The target is a bacterial Dabb family protein.

Target sequence: MFIHNVYFWLAIGLDNEAIVAFEEGLESLCQSPPVKSGYYGTPADTHRDVVVNNYSYGMVLIFDDKAGQDAYQVGEVHQCFVAQHMSKWERVVVYDIQTQ

Starting nanobody (VHH), numbered sequentially along the chain: EVQLQASGGGLVQAGGSLRLSCAASGRTSGEMRNAWFRQAPGKEREFVTAIAANSDFKSYTDSVKGRFTISRDNAKNTVYLEMNSLKPEDTAVYYCATFVFDINEEDLSLRAKKYWGQGTQVTVSS

Computed backbone of the complex, before any changes:
């Protein structure tokens, strides 16, 4: 499997309408082909020194393989998400996992 | 640093057309997208359309699909917005923007840099 992990830091001062639209965008990504399973959420209430919990949203997308991730990257749902919401984020970190 | 100069706004009758231009100067590194946003009186700035710099992919908000067209002239470093079949609800200040995602060398994250042009007024009368 190929697991795509994305963490977003959103700009300060976004209104509720902008946040709702961003969450709807994440939901659309999670349900878009060829994503096998997708989840998104906010930081859990955990506070050890090793835990990064200052991001706004995290998203996990599971693909059968890297080819699925490559198709997702050029796909219309992902391209529209970036175009519509890129003004809202300040920082993005990505971790891609190839399962053994 | 990127500097953006938007032009081409004005007063037009409903059903009319306008072409906005956004000339860019300065340099960027990283992945770039060009966009138009608009702000009507008493409303927040909203997304209108965007074009990716390295592809022909274009995105439009639903209310302008089929009426507005974004394009880019790389030789002139200029982005255009052709607006047709204009309606009174299209009345707004239109802003061009460039969004650049660069690697932050200190933490190896992608950071969004946002460059906004001066707005240009579009007024559509009935």
């Amino acid at each position: 499997m190929f697991i795509h992990n994305v963490y977003f830091w959103l700009a300060i001062g976004l209104d509720n309408e902008a946040i709702v639209a961003f969450e709807e965008g994440l939901e659309s990504l999670c349900q878009s082909p060829p994503v096998k399973s997708g989840y998104y959420g906010t930081p859990a209430d955990t506070h050890r020194d090793v835990v990064v919990n200052n991001y706004s949203y995290g998203m996990v997308l599971i693909f059968d393989d890297k080819a699925g991730q490559d198709a997702y990257q050029v796909g219309e749902v992902h391209q529209c998400f970036v175009a519509q919401h890129m003004s809202k984020w300040e920082r993005v970190v990505v971790y891609d996992i190839q399962t053994q | 640093e990127v500097q953006l100069q938007a032009s081409g706004g004005g007063l037009v009758q409903a059903g009319g057309s306008l072409r906005l231009s956004c000339a860019a100067s300065g340099r960027t590194s990283g992945e770039m997208r060009n966009a138009w946003f608009r702000q009507a009186p008493g409303k927040e700035r909203e997304f209108v359309t965007a074009i990716a710099a390295n592809s022909d992919f274009k995105s439009y908000t639903d209310s302008v699909k089929g009426r507005f067209t974004i394009s880019r002239d790389n030789a002139k470093n200029t982005v255009y917005l052709e607006m047709n079949s204009l309606k009174p609800e299209d009345t707004a200040v239109y802003y061009c923007a460039t969004f650049v995602f660069d690697i932050n060398e200190e933490d190896l994250s992608l950071r969004a840099k946002k460059y906004w042009g001066q707005g240009t007024q579009v007024t559509v009368s009935s």

All structures and binding outcomes here are computed predictions about the interface, and none has been checked by experiment.

Provided F99I is present, the binder's hold on the target is predicted to loosen. F99, in the binder's CDR3, rests against target M86 and S87, whereas the variant cannot be placed reliably on the target. The smaller isoleucine may offer too little surface to keep this interface seated. The starting design remains the reference, the best design so far, from which each variant is made.

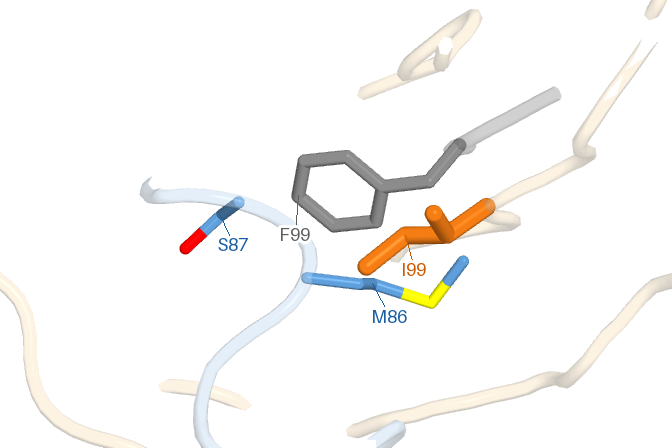
F99I beside target M86 and S87, with the old side chain in gray, the new one in orange and target residues in blue. Each close-up shows one of several predicted models, with close polar atoms joined by dashes; the text counts only contacts that most of the models share.

Should S109Q be made, recognition of the target is expected to deteriorate. The small CDR3 serine lies against target R91. Glutamine is also polar but longer, and the variant has no dependable binding geometry, so there are no new contacts to explain the loss. S109 stays.

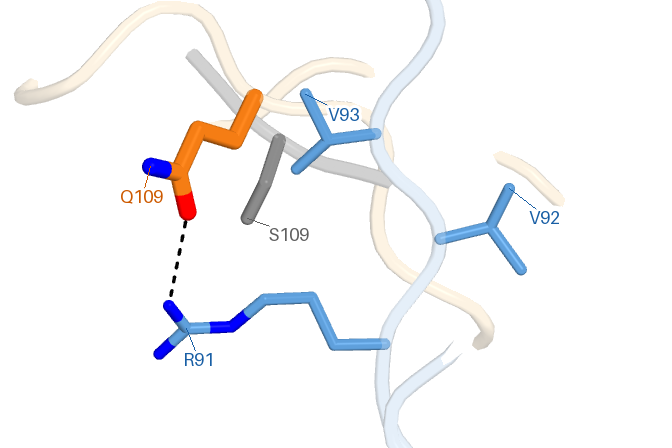
S109Q next to target R91, V92 and V93.

With S59G, F99L and S109D assessed together, the modelled binder underperforms the reference. Beforehand, CDR2 residue S59 touches target C80, while binder F99 meets target M86 and S87 and binder S109 meets target R91. An aspartate could in principle pair with that arginine, but no convincing complex emerges. The blame cannot be assigned to one edit, and all three are dropped.

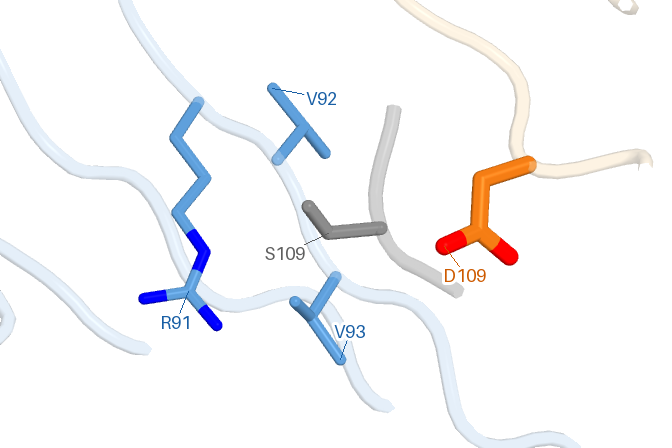
S109D near target R91, V92 and V93, with the variant laid onto the earlier design's pose.

The R33Y edit seems to help predicted binding greatly. In CDR1, arginine hydrogen-bonds to target Q79 and leans on V82 and M86. Tyrosine gives up that bond and sits against target V82 and A83. Nearby, binder S59 gains a hydrogen bond to target Q84, and binder F57 leaves target E76. An aromatic ring probably suits this largely nonpolar helical patch better than a flexible, charged chain. This variant becomes the reference.

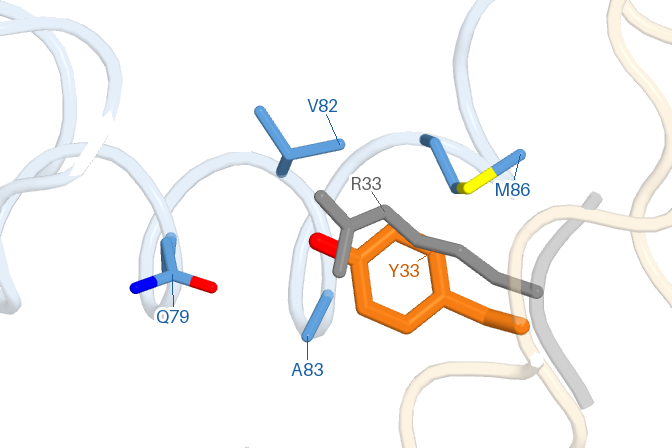
R33Y among target Q79, V82, A83 and M86.

In the F57S variant, the binder's computed hold is weaker. The CDR2 phenylalanine covers target Q79 and C80, while serine offers a hydrogen bond to Q79. The binder also loses the contacts of Y33 with target A83 and A112 with target W89, along with the S59 bond to target Q84. One polar link apparently cannot replace the ring's broad surface, so F57 is kept.

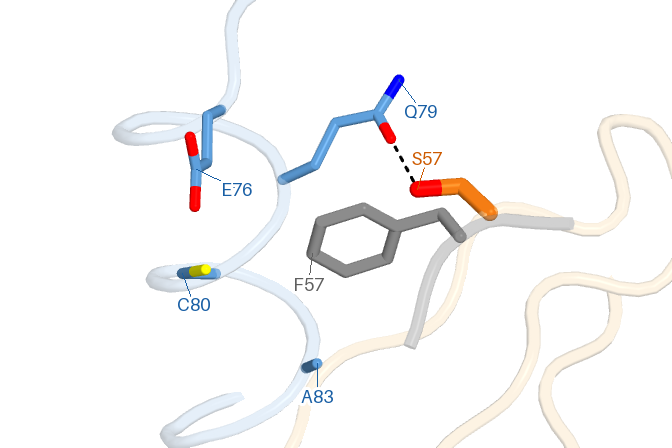
F57S facing target E76, Q79, C80 and A83.

Provided A50V is present, the hold is expected to loosen sharply. Alanine, in CDR2, only grazes target A83. Valine makes fuller contact, but binder Y33 loses that same residue, binder S59 loses its bond to target Q84, and framework E44 parts from target D15. The added bulk may wedge the helix away from its other partners. A50 stays.

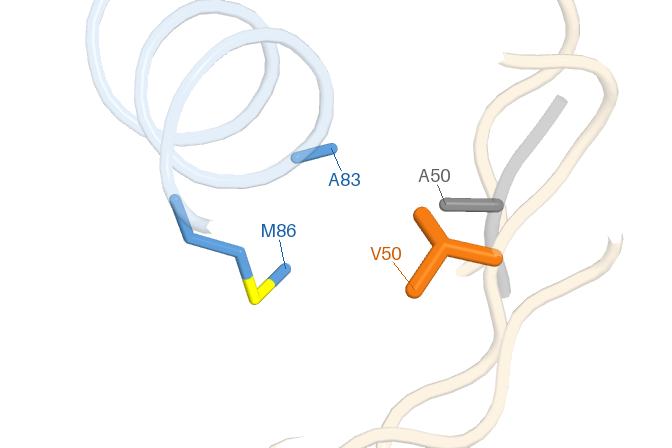
A50V beside target A83 and M86.

Should L110T be made, predicted recognition deteriorates severely. L110, in CDR3, forms a main-chain hydrogen bond with V92 in a target strand, and with threonine the binder's placement becomes uncertain. Threonine has the same backbone groups, which suggests that the side chain matters too, perhaps because a larger nonpolar group shelters the pairing from water. The edit is discarded.

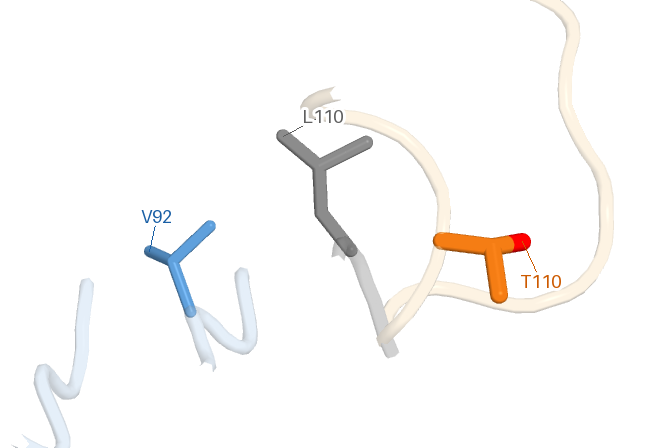
L110T opposite target V92.

When Y33I is assessed, the modelled binder falls far short of the reference. Tyrosine reaches target V82 and A83, but isoleucine reaches only V82. Binder F57 regains target E76, while S59 loses its hydrogen bond to target Q84. Nonpolar character alone thus seems insufficient here, and the ring's shape and reach probably count. Y33 is retained.

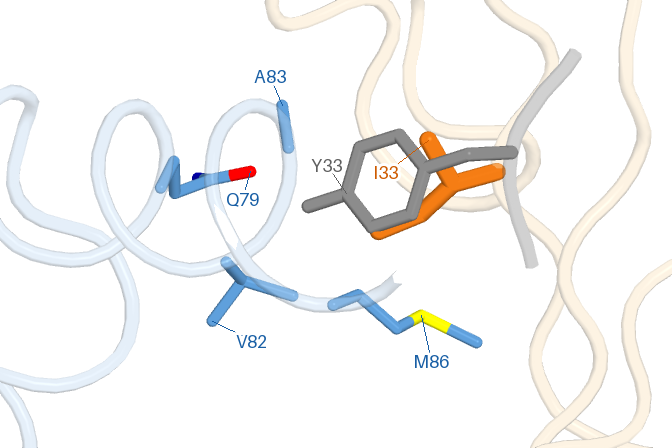
Y33I among target Q79, V82, A83 and M86.

The V100M edit seems to do little to predicted binding. Valine and methionine at this CDR3 position both merely brush target M86, so the longer chain finds nothing new. Binder S59 loses its bond to target Q84 at no evident cost, suggesting that this bond is not decisive by itself. The reference keeps V100.

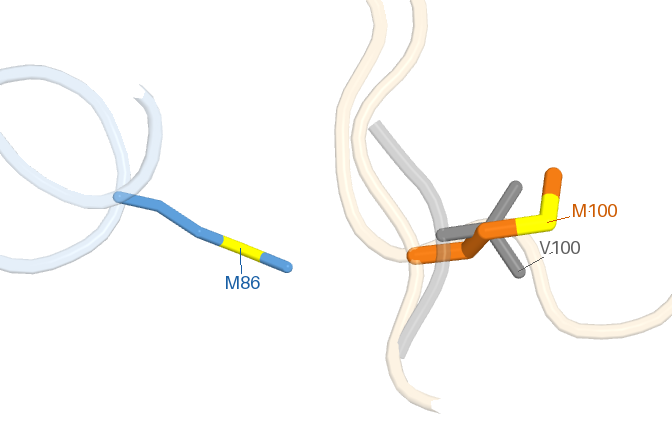
V100M near target M86.

In the S59H variant, the predicted hold is essentially unchanged. Histidine preserves the serine's hydrogen bond to target Q84 and adds contact with target C80 and A83. The extra surface may be offset by the cost of burying a polar ring. The edit is not carried forward.

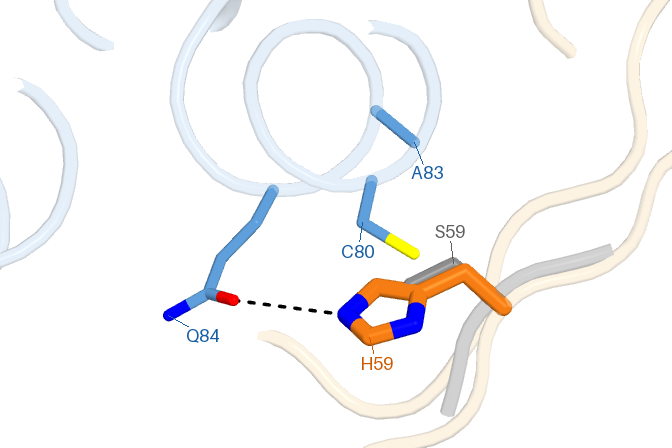
S59H alongside target C80, A83 and Q84.

Provided F99Y is present, the computed hold loosens greatly. Either ring lies on target M86 and S87, but with tyrosine, binder A112 loses its main-chain hydrogen bond to target E90, and binder E44 loses touch with target D15. Making room for the hydroxyl may shift CDR3 enough to disturb its pairing with the strand. F99 stays.

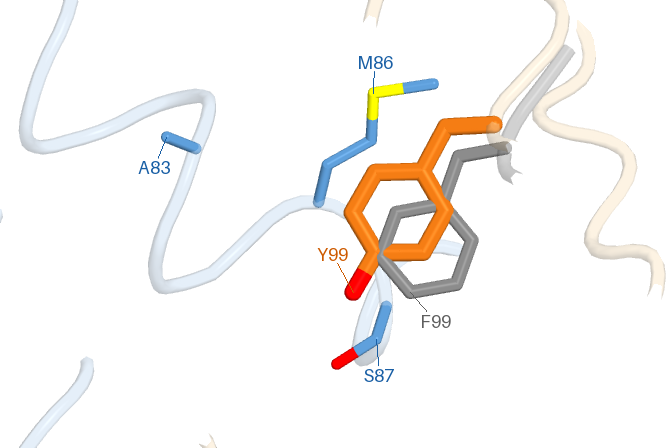
F99Y against target A83, M86 and S87.

Should F99H, S109Y and R111W be made together, recognition is predicted to deteriorate steeply. Binder H99 still meets target M86 and S87, Y109 touches target W9 as well as R91, and W111 stays on target R91 while removing a like-charge pairing. Binder F101 also reaches target V92, but D107 loses its salt bridge to target R91. That loss or the more polar ring at 99 could outweigh the added contacts, though these CDR3 edits cannot be judged separately. None is kept.

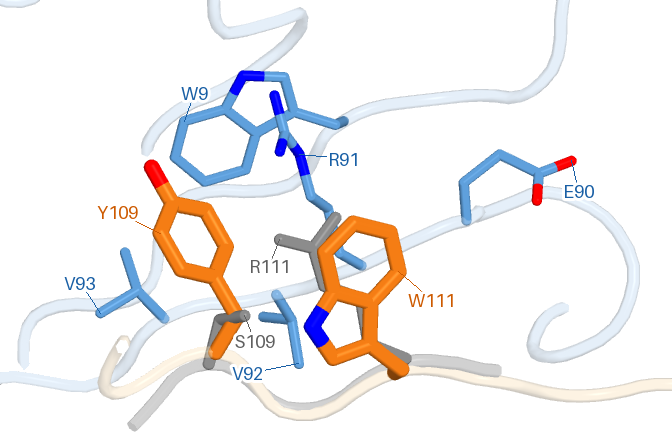
S109Y and R111W with target W9, E90, R91, V92 and V93.

With A112I assessed, the modelled binder outperforms the reference. Both residues at this CDR3 position touch target W89 and form a main-chain hydrogen bond with target E90. Since the partners are the same, the gain plausibly comes from isoleucine filling the space beside the tryptophan more completely. The reference now carries R33Y and A112I.

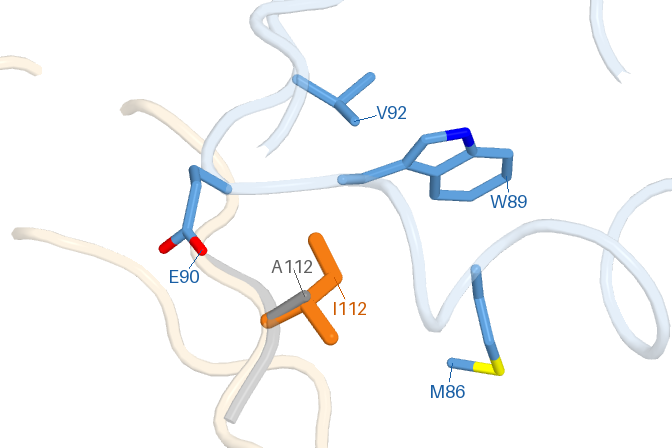
A112I among target M86, W89, E90 and V92.

The D107E edit seems to make no real difference to computed binding. The CDR3 aspartate forms a salt bridge with target R91, and glutamate keeps it while also lying against the arginine. The charge is conserved and the extra length apparently adds little, so D107 remains.

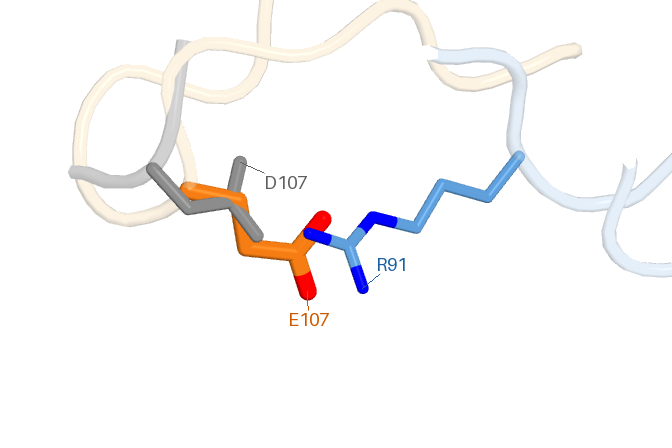
D107E beside target R91.

In the F99I variant of the current reference, the predicted hold is about the same. Isoleucine keeps target M86 but gives up S87, while binder I112 gains contact with target V92. This edit hurt the starting design, so Y33 and I112 may now provide enough support to make the ring less necessary. With no gain, F99 is kept.

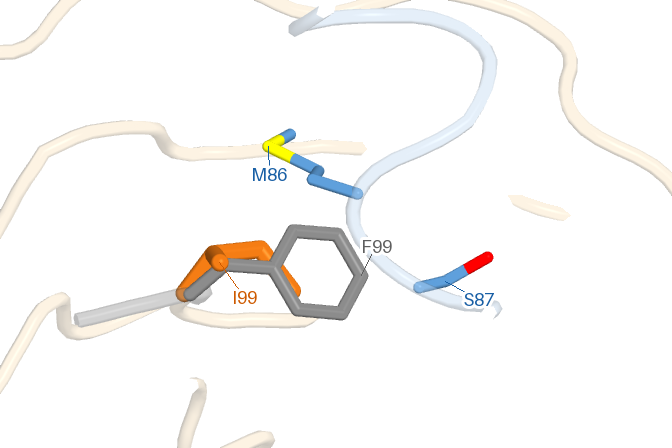
F99I next to target M86 and S87.

Provided L110D is present, the hold is expected to loosen drastically. In this reference, leucine both rests on target V92 and bonds to its backbone, whereas aspartate makes no lasting contact. Binder I112 picks up V92, but Y33 loses target M86, and both the D107 salt bridge and the R111 like-charge pairing with target R91 disappear. A carboxylate is costly to bury beside a valine and probably pulls this stretch off the strand. The edit is rejected.

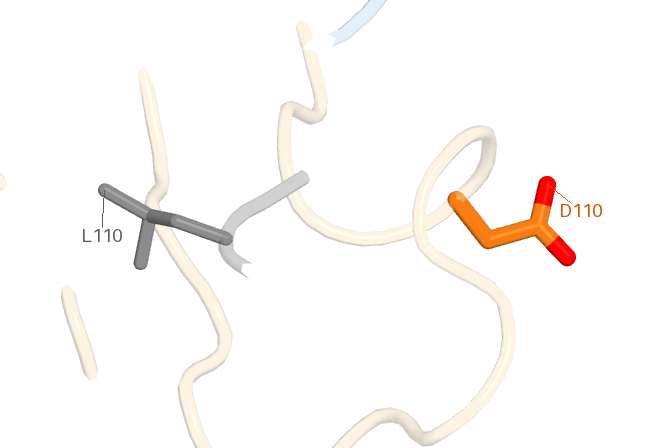
L110D with the old binder laid onto the new pose and no target residue close enough to draw.

Should E31R be made, recognition is predicted to improve. The CDR1 glutamate has no persistent partner, and arginine only skims target V82. So light a contact hardly explains the gain, although reversing the charge may improve longer-range electrostatics. E31R joins the reference.

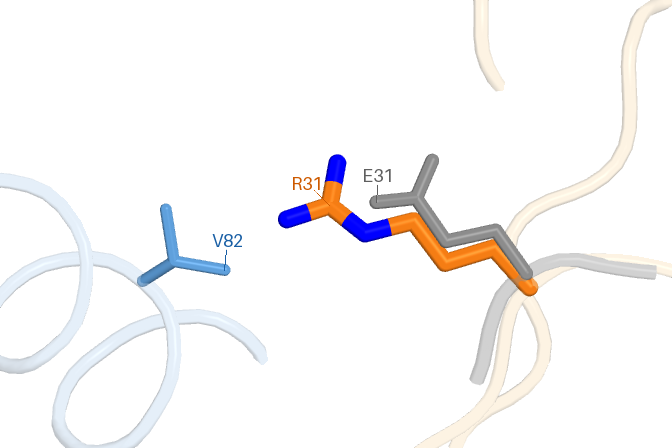
E31R near target V82.

With D56G, I103W and L110I assessed together, the modelled binder outperforms the reference. Neither position 56 in CDR2 nor 103 in CDR3 engages the target consistently, before or after. Binder I110 retains the main-chain bond to target V92, without leucine's packing. Binder F57 regains target E76, and target R91 trades its salt bridge with D107 for a hydrogen bond with S109. The loops may settle differently, but no single edit can be credited. All three are carried forward.

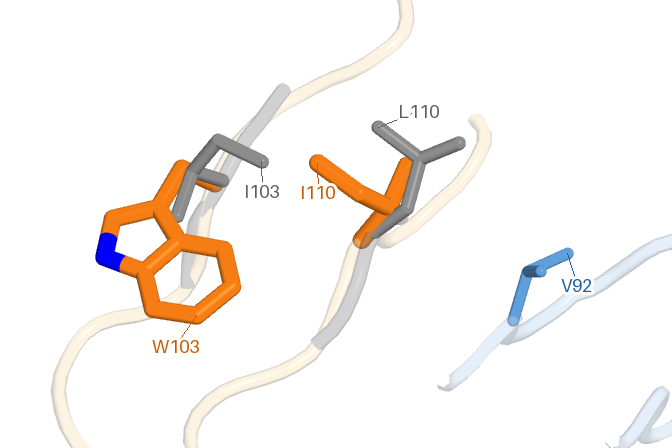
L110I and I103W shown with target V92.

The best design overall carries E31R, R33Y, D56G, I103W, L110I and A112I. It is predicted to bind far better than the starting nanobody, and its interface is modelled with confidence.

Final sequence: EVQLQASGGGLVQAGGSLRLSCAASGRTSGRMYNAWFRQAPGKEREFVTAIAANSGFKSYTDSVKGRFTISRDNAKNTVYLEMNSLKPEDTAVYYCATFVFDWNEEDLSIRIKKYWGQGTQVTVSS

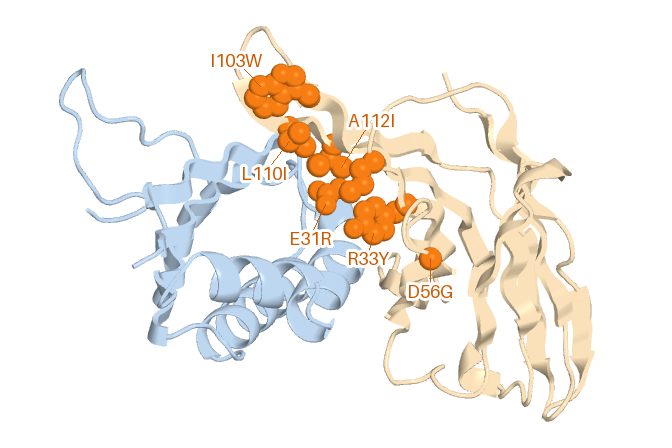
The whole final complex, with the target in pale blue, the binder in pale orange and side chains that differ from the start as orange spheres.

The predictions favor a binder that covers the target's helical surface from E76 to S87 with aromatic side chains. Binder Y33 lies on target V82 and M86, and does much better than arginine or isoleucine. F57 covers target E76, Q79 and C80, while F99 and F101 gather around target M86. Framework F37 and F47, never varied, complete this face. Position 99 tolerates isoleucine only in an improved background, and position 59 accepts serine or histidine. At the edge, arginine is preferred to glutamate at binder position 31.

They also favor CDR3 pairing with the target strand, through main-chain bonds from binder 110 to target V92 and from binder 112 to target E90. Sizeable aliphatic side chains suit these positions: leucine or isoleucine at 110, and isoleucine at 112 against target W89. Binder K114, also never varied, bonds to the backbone of target S87 and W89. Beside target R91, serine is preferred to glutamine at 109, and either acid serves at 107, although the best design does without that salt bridge.

The predictions argue against extra bulk at binder position 50, serine in place of the ring at 57, tyrosine at 99, and polar or charged side chains at 110. An added contact is not expected to pay off if it unseats the neighboring packing or the strand pairing.